An exposed phenylalanine sat among isoleucines and charged residues on the strands of the target, a DUF4440 domain-containing protein, where a 90-residue minibinder was modelled against it. All structures and binding outcomes described here were computed, not measured.

Target sequence: MTLPGTPGPLATVLLAHEKARARAWKEKNTRALDVLLAPDFVEINALGRFSKKEVLKTLLPSLTLHEFIISDPRMVVASPDAAVLIYQCIEDITLKGQRIFGTFHVAAHYAKRENKWVLLVWQITPVSC

Starting binder: SAEALEDVKEAVRALARILKRIKELPRLTKRQRRARRKEKAVLMRIGAKYLNGDGDGDPEDQRKAEKELFKSIAKLFRVLSSSSDDDDDD

At the start, binder helix 3 laid Phe70, Ile73, Phe77, Leu80 and Ser81 across a patch built around target Ile69, Ile90 and Phe101. From helix 1, binder Asp7, Arg17 and Arg21 formed salt bridges with target Lys19, Glu67 and Asp92, respectively. Each round was built on and compared with the baseline, the best design up to that point.

In round 1, incorporating R21A was predicted to reduce affinity sharply. Binder Arg21 had paired with target Asp92 and rested against target Arg99 despite their like charges. With alanine, the binder could not be placed reliably, so the lost salt bridge was a likely cause but not a visible one. Arg21 stayed.

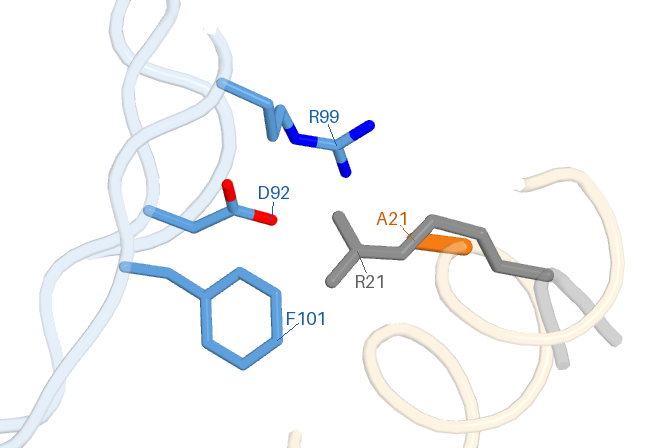
R21A near target Asp92, Arg99 and Phe101, with the old side chain in gray, the new one in orange and target residues in blue. Only one of the repeated predictions is pictured each time, with dashes for its possible hydrogen bonds; the text follows the consensus of the predictions, so the two can differ.

Round 2 evaluated S81K, which helped predicted binding and entered the baseline. At this helix 3 position, both serine and lysine lay against target Phe101. The longer aliphatic stem of lysine may have covered the ring better.

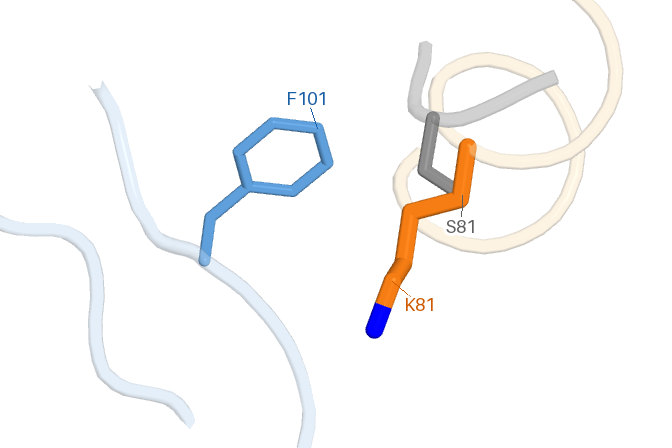
S81K beside target Phe101.

In round 3, F77S was a heavy loser for modelled binding and was discarded. Binder Phe77 had spanned target Ile90, Asp92, Phe101 and Gly102, whereas serine reached only Phe101. The binder shifted, and its Lys81 came away from that ring. A small polar side chain apparently could not fill the space that seated helix 3.

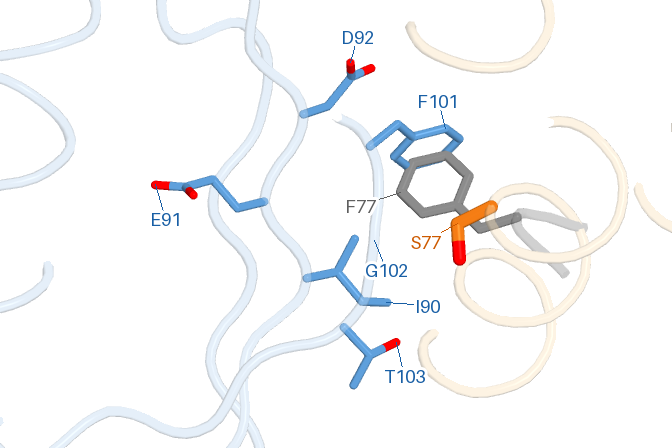
F77S among target Ile90, Asp92, Phe101 and Gly102.

When F77Y was introduced in round 4, the computed verdict was improvement. Tyrosine kept a ring against target Ile90, Asp92 and Phe101 and added a hydrogen bond to Asp92, though the Gly102 contact went. Binder Phe70, Ile73 and Ala74 also gained contacts with target Ile70, Ile69 and Ile90, respectively. A hydroxyl-tipped ring seemed well suited to a hydrophobic patch with an acidic rim, and Tyr77 was carried forward.

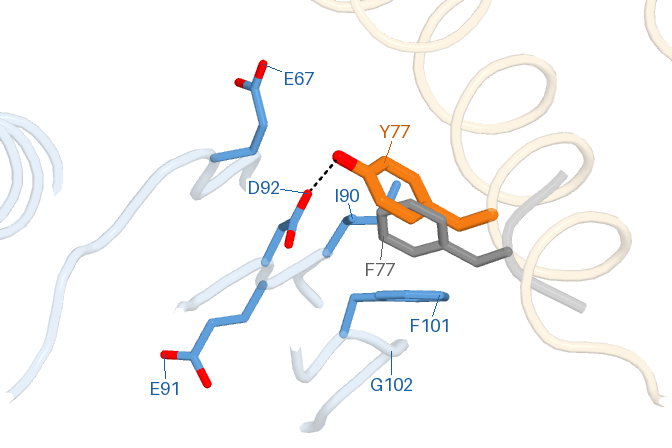
F77Y with target Ile90, Asp92, Phe101 and their neighbours.

Round 5 tried A4L, which seemed binding-neutral in the prediction. Neither alanine nor leucine at this spot early in helix 1 touched the target consistently, so the added bulk presumably had nothing to cover. The baseline kept Ala4.

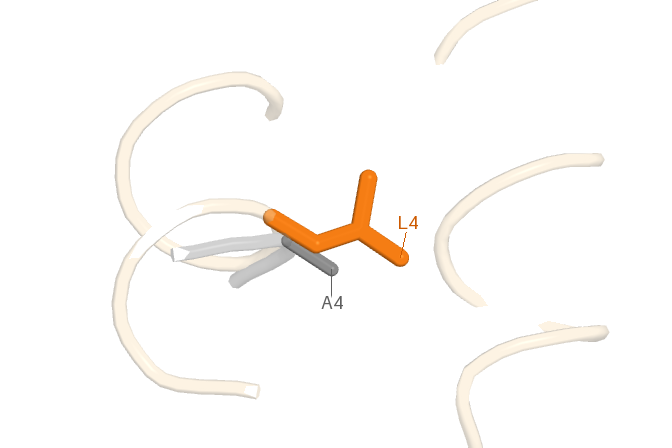
A4L, with no target residue near enough to draw.

In round 6, A11K left the design a stronger predicted binder and was adopted. Binder Ala11, in helix 1, had made no lasting contact, but lysine lay along target Ile69 and hydrogen-bonded to the backbone of target Ile70. Its hydrocarbon stem and amine tip plausibly matched these adjacent nonpolar and polar features. Elsewhere, binder Glu66 gained a hydrogen bond to target Ser71, while binder Phe70 lost touch with target Ile70.

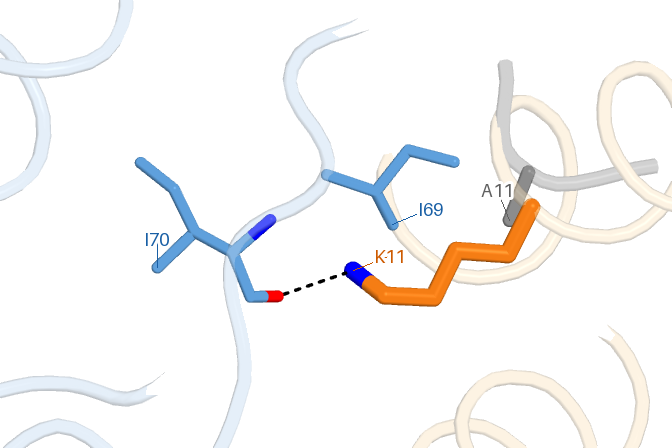
A11K next to target Ile69 and Ile70.

Incorporating A14Y in round 7 greatly reduced the computed affinity, and alanine was retained. Both side chains met target Ile69 from helix 1. With tyrosine, binder Ile73 lost its own contact with Ile69, and binder Phe70 picked up target Thr103. The large ring may have crowded the place where helices 1 and 3 converged on that isoleucine.

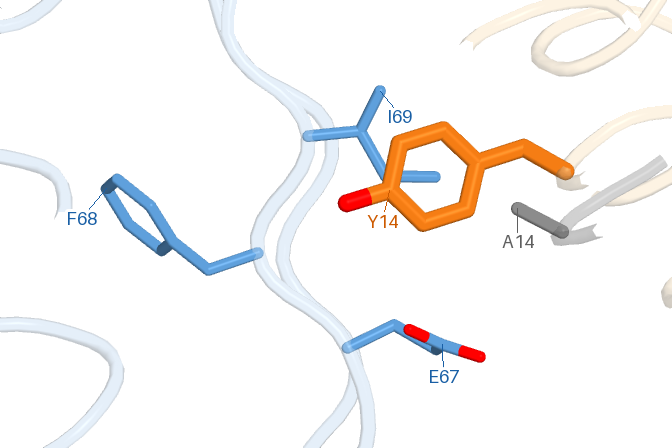
A14Y facing target Glu67, Phe68 and Ile69.

Round 8 evaluated R17K together with L80F, a pair that badly hurt predicted binding. In helix 1, Lys17 preserved the salt bridge to target Glu67 and also leaned on it. In helix 3, Phe80 met target Phe101 as leucine had. These contacts did not explain the loss, and neither substitution could be blamed individually. Both were dropped.

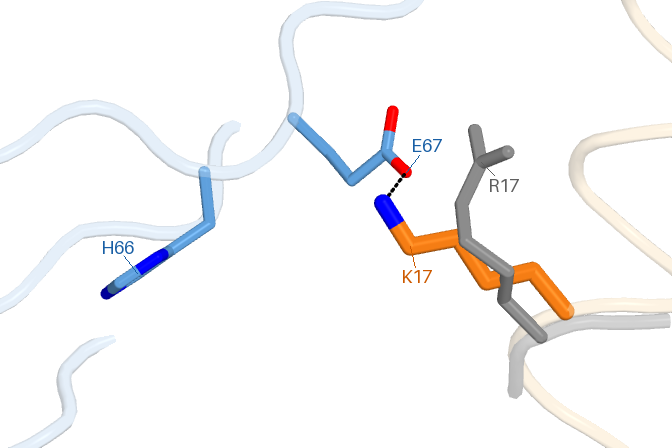
R17K near target His66 and Glu67.

K11L, in round 9, counted as a loser for modelled binding. Leucine only grazed target Ile69, and its side chain could not donate lysine's hydrogen bond to the Ile70 backbone. The bond between binder Glu66 and target Ser71 vanished too. Hydrophobicity alone appeared insufficient here, and Lys11 remained.

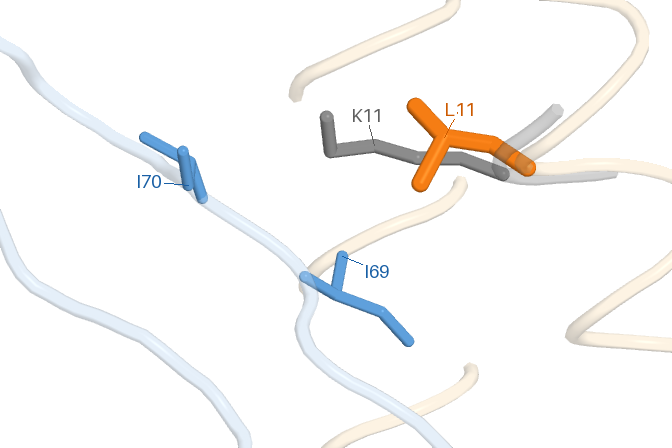
K11L alongside target Ile69 and Ile70.

With A14V introduced in round 10, the predicted verdict was essentially no change. Valine kept alanine's contact with target Ile69 and reached target Glu67, while binder Ile73 lost Ile69. The baseline kept Ala14. Because that same Ile73 contact had gone with tyrosine, its loss alone could not account for round 7, and side-chain size looked the better explanation.

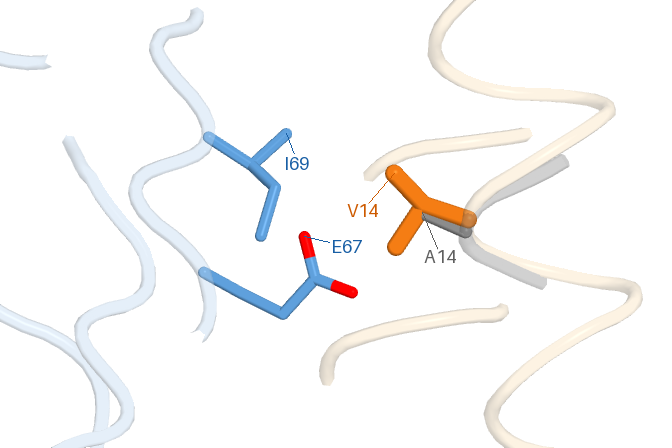
A14V by target Glu67 and Ile69.

Round 11 tested E66M, which seemed to hurt computed binding severely and was rejected. Binder Glu66, in helix 3, had nestled against target Ser71 and hydrogen-bonded to it, whereas methionine found no stable partner. A carboxylate accepts hydrogen bonds far better than a thioether does, which probably mattered opposite a serine.

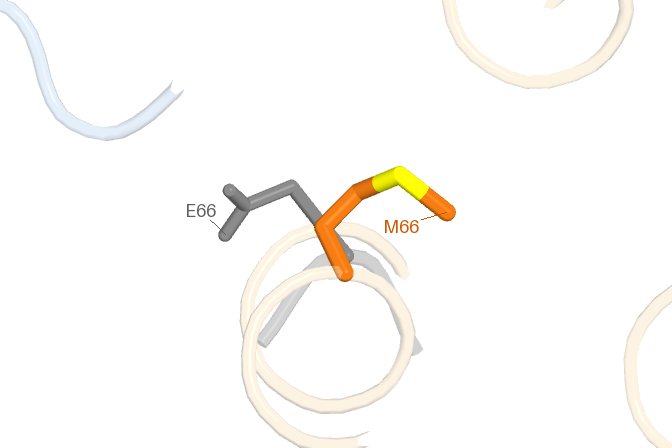
E66M, with the old binder overlaid on the new pose and no target residue close enough to show.

In round 12, Y77D left the design a much weaker predicted binder. Aspartate touched target Phe101 and Gly102 but gave up tyrosine's packing on Ile90 and Asp92 and its hydrogen bond to Asp92. The binder moved, bringing its Leu15 onto target Ile69 and its Ile18 onto target Glu67 and Asp92. Binder Ile73 left Ile69, and binder Lys81 lost both its packing on Phe101 and a hydrogen bond it had by then formed to that residue's backbone. As with serine, the missing ring was the likely cause, perhaps compounded here by repulsion from Asp92. Tyr77 stayed.

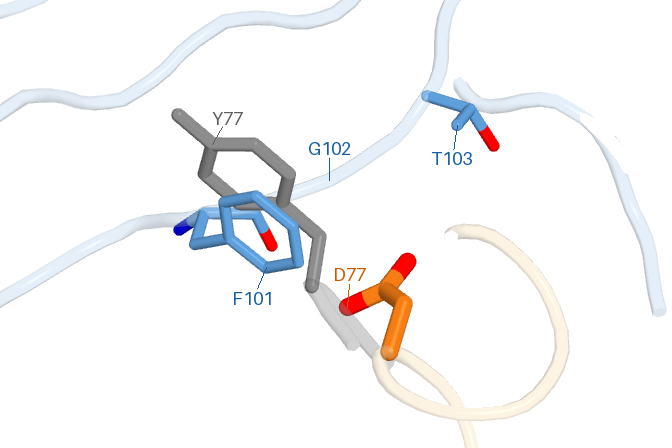
Y77D near target Phe101, Gly102 and Thr103, with the old binder overlaid on the new pose.

Incorporating A4L and L43Y in round 13 was predicted to boost affinity, and both joined the baseline. Neither binder position 4 in helix 1 nor position 43 in helix 2 held a persistent target contact before or after, so the interface offered no explanation. A4L alone had been neutral on an earlier baseline, but L43Y was never tried separately, and the gain could be assigned only to the pair.

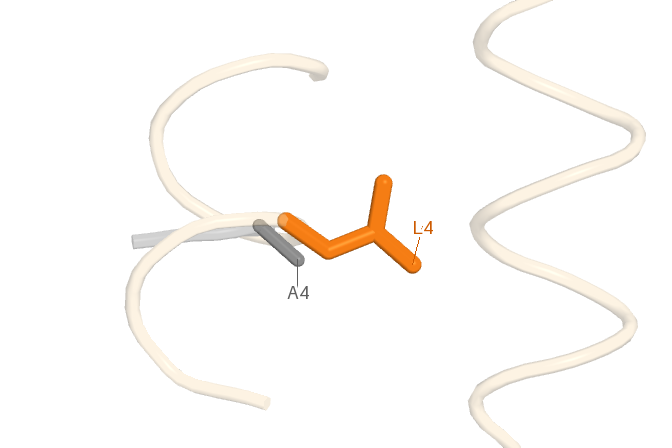
A4L, with no target residue within drawing distance.

Round 14 evaluated K11R, which hurt predicted binding and was not kept. Arginine reproduced lysine's contact with target Ile69 and its hydrogen bond to the Ile70 backbone, yet binder Glu66 lost its bond to target Ser71. Leucine had cost the same bond, suggesting that part of lysine's value lay in supporting this interaction from the other helix.

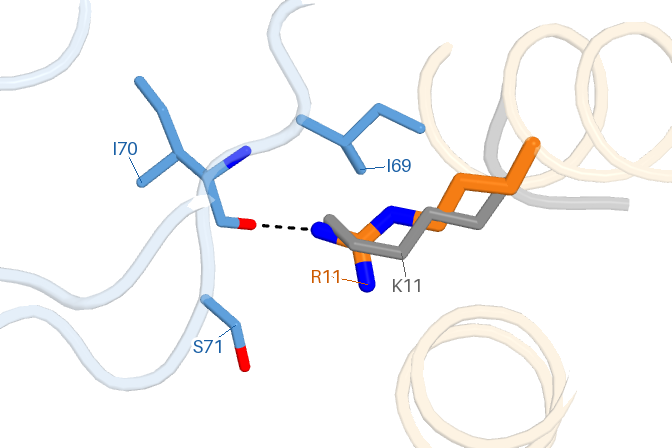
K11R with target Ile69, Ile70 and Ser71.

V8I, in round 15, rated as neutral for modelled binding. Binder Val8 in helix 1 had no regular contact with the target, and the slightly longer isoleucine made none either. The baseline was unchanged.

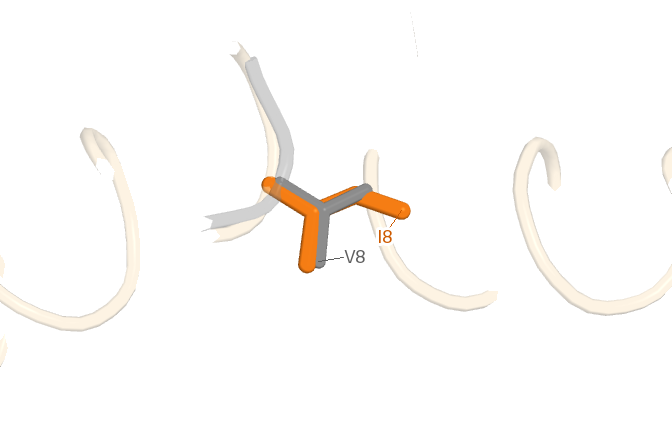
V8I, with no target residue close enough to appear.

When E60A was introduced in round 16, the computed verdict was no real change. This helix 3 position did not steadily engage the target as either glutamate or alanine, so its charge appeared dispensable, in contrast to the side chain of binder Glu66. Glu60 was left in place.

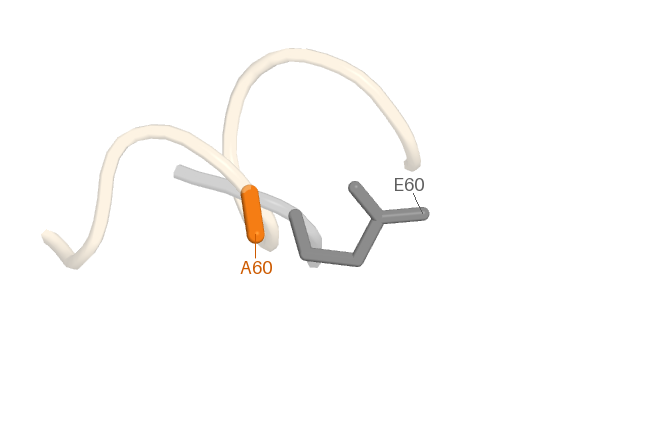
E60A, with no target residue in range to draw.

Round 17 tried D86A, which seemed binding-neutral in the model and was not carried forward. Binder Asp86 lay in the acidic loop at the C-terminal end, and neither it nor alanine settled against the target. Removing the charge there presumably mattered little to the interface.

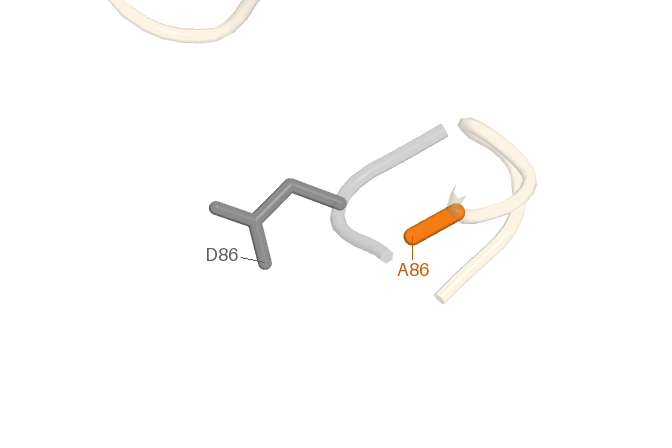
D86A, with the old binder overlaid on the new pose and no target residue near enough to include.

The best design overall came from round 13 and carried A4L, A11K, L43Y, F77Y and S81K. Its predicted binding was far better than that of the starting design, and its interface was modelled with confidence.

Final binder: SAELLEDVKEKVRALARILKRIKELPRLTKRQRRARRKEKAVYMRIGAKYLNGDGDGDPEDQRKAEKELFKSIAKLYRVLKSSSDDDDDD

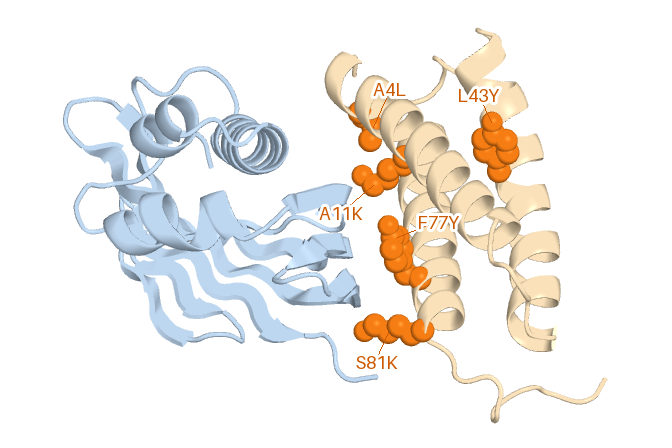
The whole final complex, with the target in pale blue, the binder in pale orange and side chains that differ from the start as orange spheres.

Taken together, the predictions favored a hydrophobic helix face over target Ile69, Ile90 and Phe101, supplied by binder Phe70, Ile73, Ala74, Tyr77 and Leu80, although the first three were never varied. Binder position 77 called for an aromatic ring, best of all a tyrosine able to bond to target Asp92. Lysine was preferred at binder positions 11 and 81, where it could lie along a hydrophobic target side chain and hydrogen-bond to the backbone. Position 14 suited a small residue such as alanine or valine.

Around that core, the favored designs paired binder Arg21 with target Asp92 and binder Glu66 with target Ser71. They also retained the salt bridges from binder Asp7 and Arg17 to target Lys19 and Glu67, whose separate contributions went untested. Single substitutions away from the interface made little difference. The predictions argued against a small polar or acidic residue at binder position 77, a bulky ring at 14, leucine or arginine at 11, the combination of R17K and L80F, and nonpolar replacements for Arg21 or Glu66.